Ranking antibody variants against a Rhizobium etli protein

The target was the UPF0386 protein RHE_CH01859 from Rhizobium etli, modelled with this sequence: MDISRTEQRILHLMAQGGRIEIIRDDNRKIENVSCFTRDGWLYPGVDLDLFRRLKRLKAIKSSGGQPYRITERGLRLVRSQLDNR

The starting binder was an antibody Fv: VH: QVQLVQSGAEVKKPGSSVKVSCKASGGTFRDFAYHWVRQAPGQGLEWMGGISLKYDIEDYNQRFKGRVTITADESTSTAYMELSSLRSEDTAVYYCARGMDRPEGKLVFAYWGQGTLVTVSS VL: DIVMTQTPLSLSVTPGQPASISCRSSQSLLGNRGINYLHWYLQKPGQSPQLLIYFASNRASGVPDRFSGSGSGTDFTLKISRVEAEDVGVYYCMQTLKLPLTFGQGTKLEIK

In silico complex, binder last:
């Protein structure tokens, strides 16, 4: 399965210790997301659609609802780069 | 220890550009993020953007993205902010800032430059 | 953008009396592990801003213990237990949960 260059950059940052934090509204729907590097810097370009795609790919997961971190599948997707150029 | 020293005040005409420098000392330059915050006379603080060499990230406030370019030179430990197509409402003090020297504190502006007044007038 | 709203916008305090400044965000700033991405700065007259409080309640190095921060989610408070003349200036809250980073409009503290 191919991933976009944007998805690859985000997964690469998450592989270095980054995370996605989510905020839910009063109806428990995800209202917002923020992608942090290990050092707490914010990565721009992570929106709800991208977050949902990374989840659908099983490239990220959480334990306990947040934060979301890269999975072993996500690590393999980053390392498989020929189709993502 | 940590010091951020900015270039001097500038007077510019509308339509021109200005480039403000921020020389950092204290710590390894590439390990930190450097931010630009402006303050128009008598007004509050407005974040313009920032740069991290470590992660190759440049973030801009959408309000300024078309006119602001933020760069950094590791060899001179200097961050730069260039604002183009200047207007009179761009008259402000421009500050550089650096995050804390601790995990998850990179966006917490613990260190600030002295500010650079940019005046835009005809 | 996350809008940060400070109240009051101006406040005049007799030396030795307490002061309290409110900051409200348009979205929750409560993130991972109970961390609130809310910080407070003081800009004294003619000076650059200086960090007072980070992550809602942690005092920055060198900040006197008469300053304290509290709150969570959307509502945060900066308190000064006994105002001194050196506390004059404009106080700003800032959020770092979401880009763009945004400040409150500022609260000017004056001495009566």
């Amino acid at each position: 399965m191919d991933i976009s260059r944007t998805e690859q950059r985000i997964l690469h940052l998450m592989a270095q210790g980054g995370r996605i934090e989510i905020i839910r509204d009063d109806n428990r729907k995800i209202e917002n997301v923020s992608c942090f590097t290990r050092d707490g810097w914010l990565y721009p370009g992570v929106d709800l659609d991208l977050f949902r795609r990374l989840k659908r790919l099983k490239a990220i997961k959480s334990s306990g609802g947040q934060p979301y971190r890269i999975t072993e599948r996500g690590l393999r997707l980053v390392r498989s780069q020929l189709d993502n150029r | 220890q940590v010091q951020l020293v900015q270039s001097g005040a500038e007077v510019k005409k509308p339509g021109s550009s200005v480039k403000v420098s921020c020389k950092a000392s204290g710590g390894t330059f590439r390990d930190f993020a450097y931010h630009w915050v402006r303050q128009a006379p008598g007004q509050g603080l407005e974040w313009m953007g920032g740069i991290s060499l470590k992660y190759d990230i440049e973030d801009y406030n959408q309000r300024f993205k078309g006119r602001v370019t933020i760069t950094a030179d590791e060899s001179t430990s200097t961050a730069y902010m260039e604002l183009s197509s200047l207007r009179s409402e761009d008259t402000a003090v421009y500050y550089c800032a650096r995050g804390m020297d601790r995990p998850e504190g990179k966006l917490v502006f613990a260190y600030w430059g002295q500010g650079t007044l940019v005046t835009v007038s005809s | 953008d996350i809008v940060m709203t400070q109240t009051p916008l101006s406040l005049s305090v007799t030396p030795g009396q307490p002061a309290s400044i409110s900051c409200r965000s348009s979205q929750s700033l409560l993130g991972n592990r109970g961390i609130n991405y809310l910080h407070w700065y003081l800009q004294k007259p003619g000076q650059s801003p200086q960090l007072l409080i980070y992550f809602a309640s942690n005092r920055a190095s060198g900040v006197p213990d008469r300053f304290s921060g509290s709150g969570s989610g959307t509502d945060f408070t900066l308190k000064i237990s006994r105002v001194e003349a050196e506390d004059v200036g404009v106080y700003y809250c800032m959020q770092t949960l979401k880009l763009p980073l945004t400040f409150g409009q500022g609260t000017k503290l004056e001495i009566k």

Residues are numbered sequentially along each chain. The site combined target strands carrying R19, E21, I23, N32, S34 and F36 with a loop running from T37 to P44. The heavy chain gathered around target D39 and W41 in that loop, while the light chain covered the strands and reached target L42, P44 and P67. Nothing here was measured; every structure and outcome is a prediction.

With heavy-chain A33P plus light-chain N32S and L99V, the round 1 design ranked above the start in predicted binding. Light-chain S32 kept a backbone hydrogen bond to target E21 and added one from its hydroxyl. Proline touched target W41 as alanine had, while valine held target L42 but lost P44. The extra hydrogen bond may have helped, though no change was tested alone. All three went into the baseline, the best design so far.

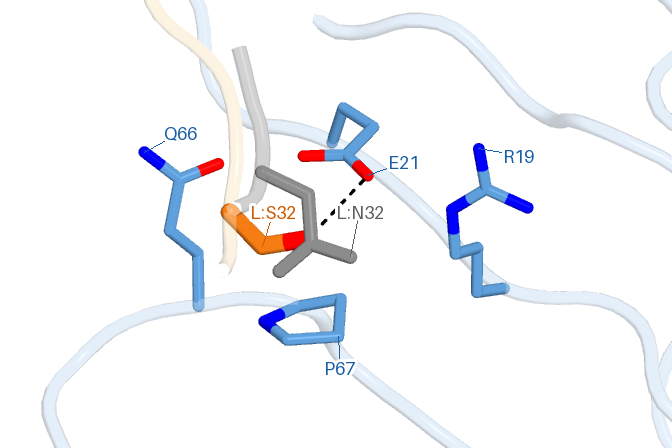
Light-chain N32S, with the old side chain gray, the new one orange, and target R19, E21, Q66 and P67 blue. Only one of the repeated predictions is pictured each time, with dashes for its possible hydrogen bonds; only those that persist from model to model count as bonds in the text.

Round 2 tried heavy-chain Y55F and light-chain Y37F, and the predicted effect on affinity was strongly detrimental. Heavy-chain Y55 had hydrogen-bonded to target D39, and light-chain Y37 to target R19 and E21. Phenylalanine lacks the hydroxyl those charged partners used, a plausible cause, but the variant could not be placed reliably on the target.

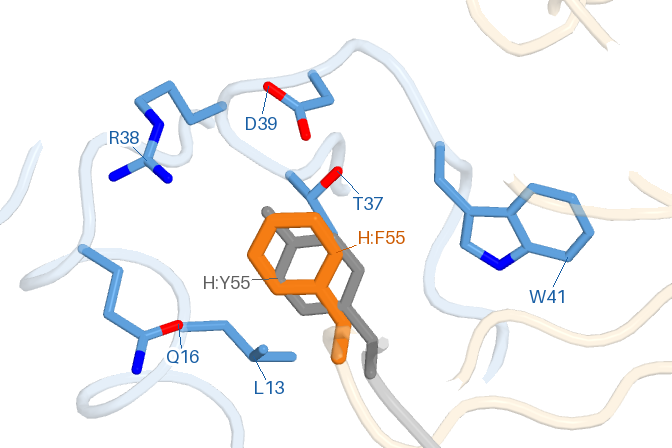
Heavy-chain Y55F near target L13, T37, D39 and W41.

For heavy-chain I57H in round 3, the model indicated impaired binding. Isoleucine had rested against target Y43. Histidine reached both Y43 and P44, but heavy-chain Y55 lost its packing against target D39. A polar ring may suit this patch less well than an aliphatic side chain.

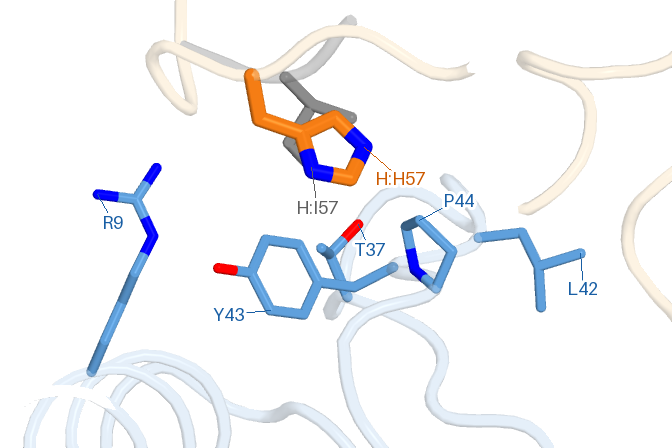
Heavy-chain I57H beside target Y43 and P44.

With heavy-chain D31F and K54F, round 4 ranked far below the baseline in predicted binding. Heavy-chain D31 had made no lasting contact, whereas K54 had formed a salt bridge with target D39. Losing that charge pair may have mattered, but no dependable structure emerged to check.

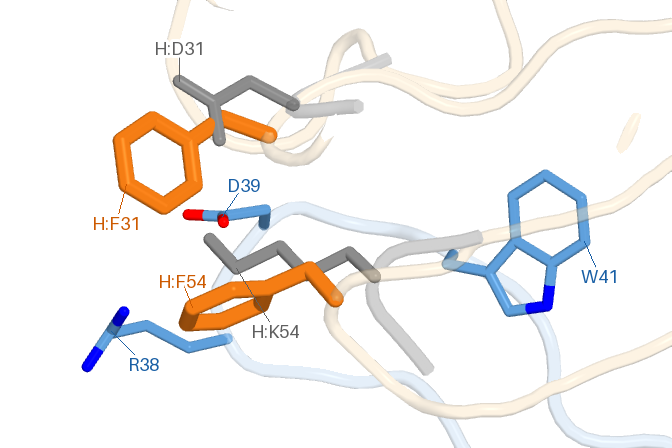
Heavy-chain K54F and D31F with target R38, D39 and W41.

Round 5 paired heavy-chain L107N with light-chain K98V, and the expected effect on affinity was beneficial. Leucine had leaned on target W41 and L42, which asparagine only grazed. Valine gave up lysine's hydrogen bond to target N32 but stayed against that residue, and light-chain Q27 gained contact with target E31. These contacts do not readily explain the gain. Both changes entered the baseline.

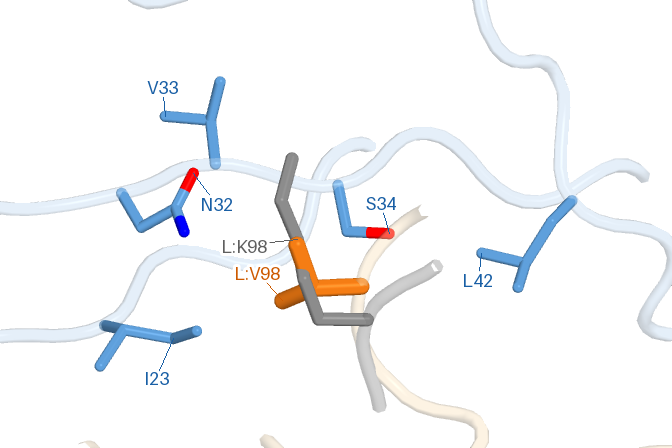
Light-chain K98V near target I23, N32 and S34.

Modelling of light-chain S32V in round 6 pointed to impaired binding. Valine kept the backbone hydrogen bond to target E21 and the contacts with Q66 and P67, but replaced serine's side-chain bond with simple packing. The target's carboxylate probably prefers a hydroxyl to a methyl group as its neighbor.

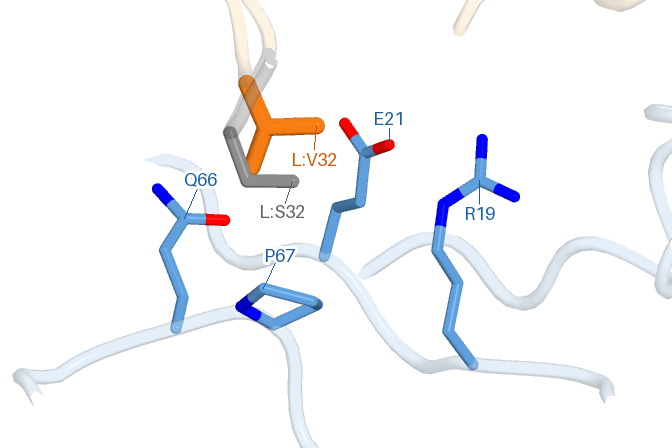
Light-chain S32V with target E21, Q66 and P67.

With heavy-chain S52T and D59E plus light-chain T96R, round 7 fell far below the baseline in predicted binding. The heavy-chain replacements still met target W41 and P44, respectively. Arginine pressed on target L42, which light-chain T96 had only brushed, and heavy-chain Y55 and K106 stopped packing against target D39. All three replacements were larger, so crowding is one possible reason.

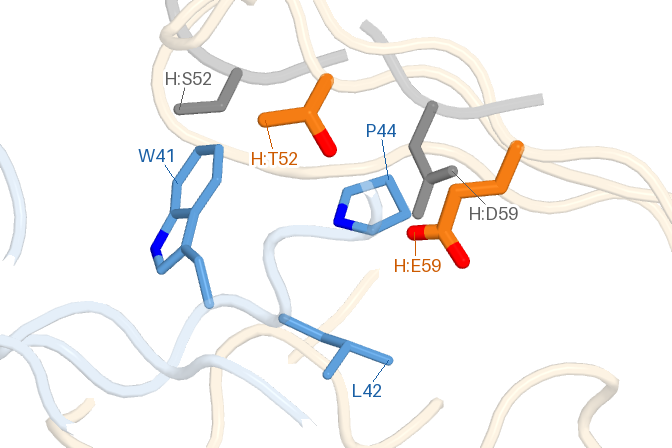
Heavy-chain D59E and S52T beside target W41, L42 and P44.

Round 8 combined heavy-chain I51L and Y55I with light-chain S28D, and the computed effect on affinity was detrimental. Heavy-chain position 51 had little contact to lose. Heavy-chain Y55, however, had lain against target L13, T37 and D39 and hydrogen-bonded to D39, while isoleucine touched only W41. That loss may have outweighed a new backbone hydrogen bond between light-chain D28 and target R24.

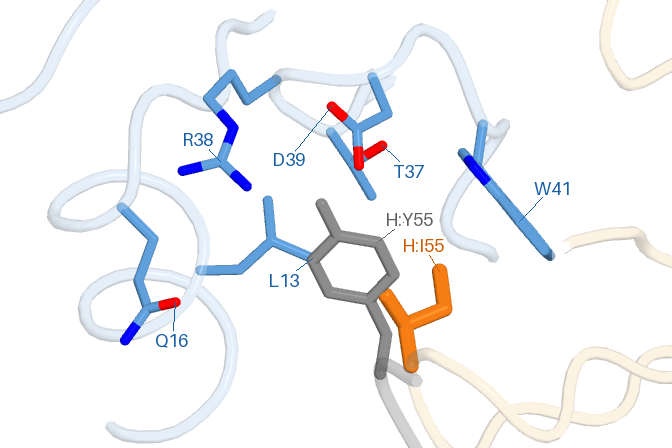
Heavy-chain Y55I near target L13, T37, D39 and W41.

For heavy-chain K106Q in round 9, the model returned weaker binding. Lysine had sat against target D39, whereas glutamine lay against target W41. A positive charge near the acidic part of this loop may be useful even without a salt bridge.

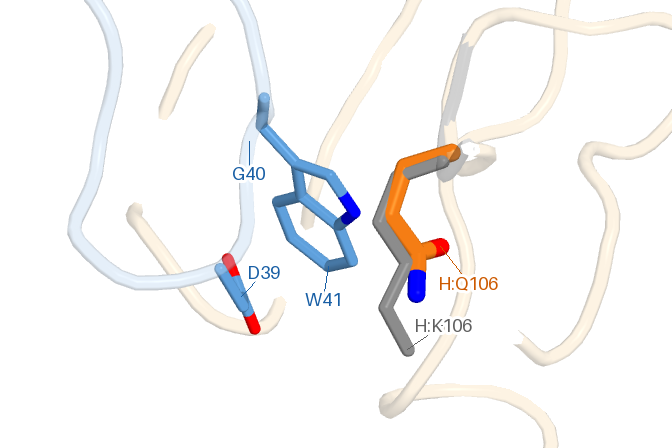
Heavy-chain K106Q with target D39, G40 and W41.

With light-chain S32I, round 10 ranked below the baseline as a predicted binder. Isoleucine added packing against target R19 and E21, and light-chain Y37 gained a hydrogen bond to E21. Yet serine's side-chain bond was gone, as with valine, and the extra nonpolar surface apparently did not make up for it.

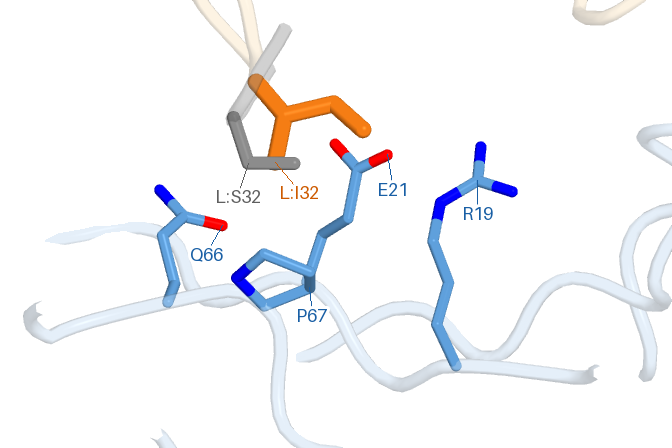
Light-chain S32I among target R19, E21, Q66 and P67.

Round 11 joined light-chain S32V with V98R, and the predicted effect on affinity was sharply detrimental. Valine again lacked the hydroxyl for target E21, and light-chain Y37 lost its hydrogen bond to target R19. Arginine added hydrogen bonds to target N32 and the V33 backbone. Since S32V alone had cost less, arginine seems to have deepened the loss despite those bonds.

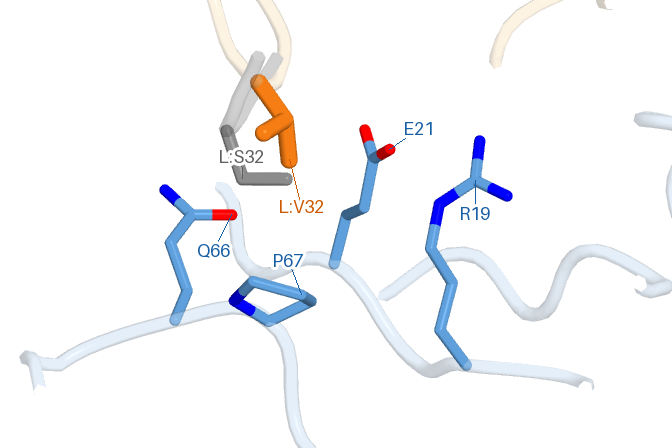
Light-chain S32V beside target R19 and E21.

For heavy-chain F32L and P33M plus light-chain V98N in round 12, the model showed greatly impaired binding. Heavy-chain position 32 stayed clear of the target, and methionine met target W41 as proline had. Asparagine traded valine's packing against target N32 for a hydrogen bond to S34. The contacts leave so large a drop unexplained.

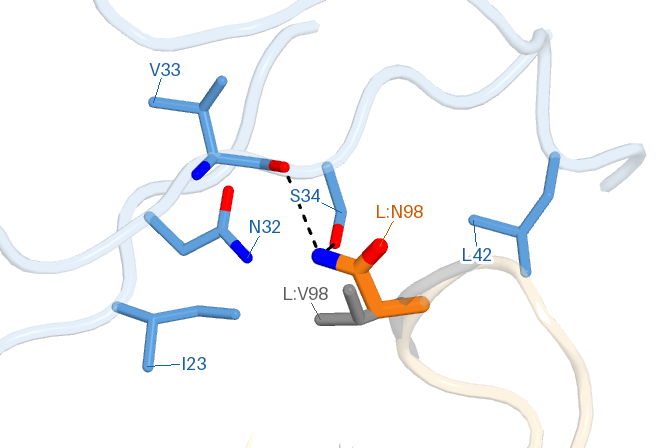
Light-chain V98N near target N32, V33 and S34.

With light-chain Y37E and V98Y, round 13 landed far below the baseline in predicted binding. Light-chain Y37 had hydrogen-bonded to target R19 and rested on F36, while light-chain V98 had touched target N32. No trustworthy complex was obtained, so the new contacts are unknown. Removing a ring, placing an acid near target E21, or adding bulk beside N32 could each have hurt.

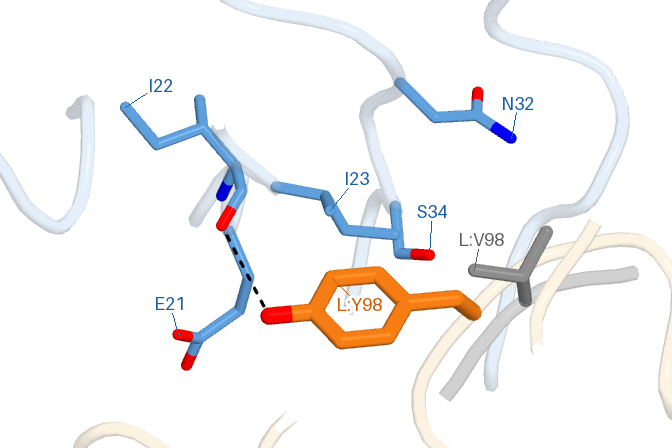
Light-chain V98Y with target I23, N32 and S34.

Round 14 made light-chain V99L, a return to the starting residue, and the expected effect on affinity was strongly beneficial. Both side chains contacted target L42 and P44, but the longer leucine probably filled this hydrophobic patch more snugly. Elsewhere, heavy-chain P103 replaced K106 against target D39. This variant became the baseline.

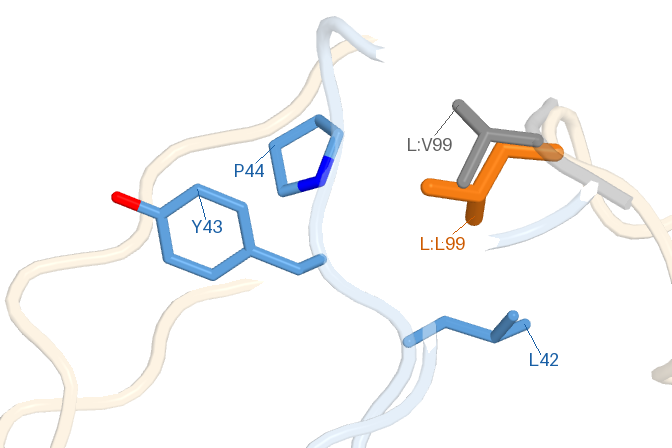
Light-chain V99L beside target L42, Y43 and P44.

Modelling of light-chain G31K in round 15 gave much weaker binding. Glycine had only skimmed target E21 and Q66. Lysine lay against E21 and hydrogen-bonded to the backbone of target I22, but light-chain Q27 lost its contacts with target E31 and N32. Glycine may allow a loop shape that lysine disturbs.

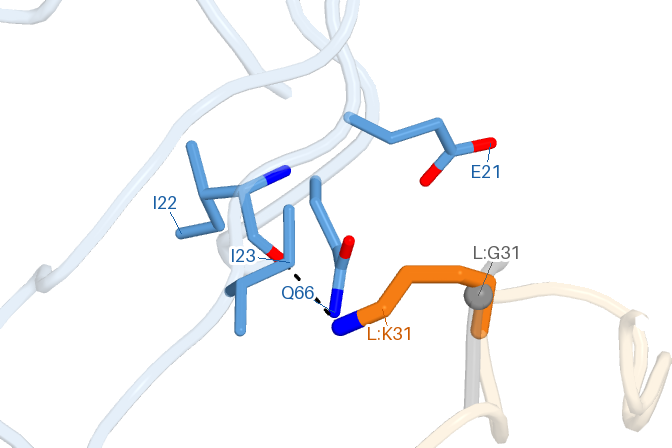
Light-chain G31K near target E21, I22 and Q66.

The best design came from round 14 and ranked far above the start in predicted binding. It carried heavy-chain A33P and L107N with light-chain N32S and K98V: VH: QVQLVQSGAEVKKPGSSVKVSCKASGGTFRDFPYHWVRQAPGQGLEWMGGISLKYDIEDYNQRFKGRVTITADESTSTAYMELSSLRSEDTAVYYCARGMDRPEGKNVFAYWGQGTLVTVSS VL: DIVMTQTPLSLSVTPGQPASISCRSSQSLLGSRGINYLHWYLQKPGQSPQLLIYFASNRASGVPDRFSGSGSGTDFTLKISRVEAEDVGVYYCMQTLVLPLTFGQGTKLEIK

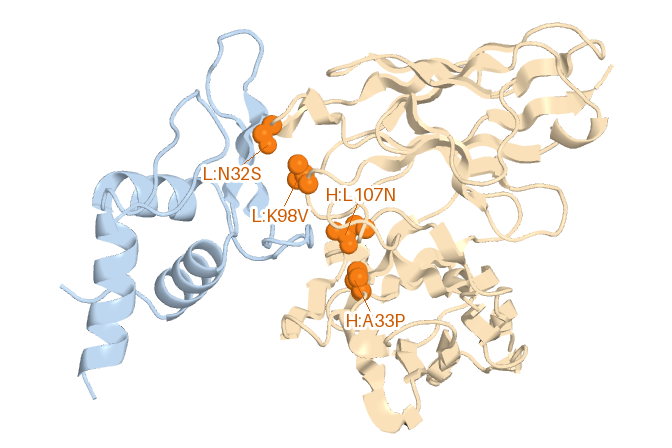
The final complex, with the target pale blue, the binder pale orange, and side chains that differ from the start as orange spheres.

Against this target, the predictions favor hydrophobic side chains on the L42, Y43 and P44 stretch and polar partners for the charged residues. Single changes gave the clearest evidence: leucine at light-chain 99, isoleucine at heavy-chain 57, serine at light-chain 32 to bond with target E21, lysine at heavy-chain 106 beside the target's D39 loop, and glycine at light-chain 31.

Grouped changes suggest, less firmly, keeping heavy-chain K54 and Y55 for target D39, and light-chain Y37 for target R19 and F36. They also lean toward compact residues at heavy-chain 33 and 52 around target W41, and valine at light-chain 98. The predictions argue against stripping hydroxyls from beside the target's charges, or adding long side chains just to gain contacts, since several variants made new hydrogen bonds and still ranked lower.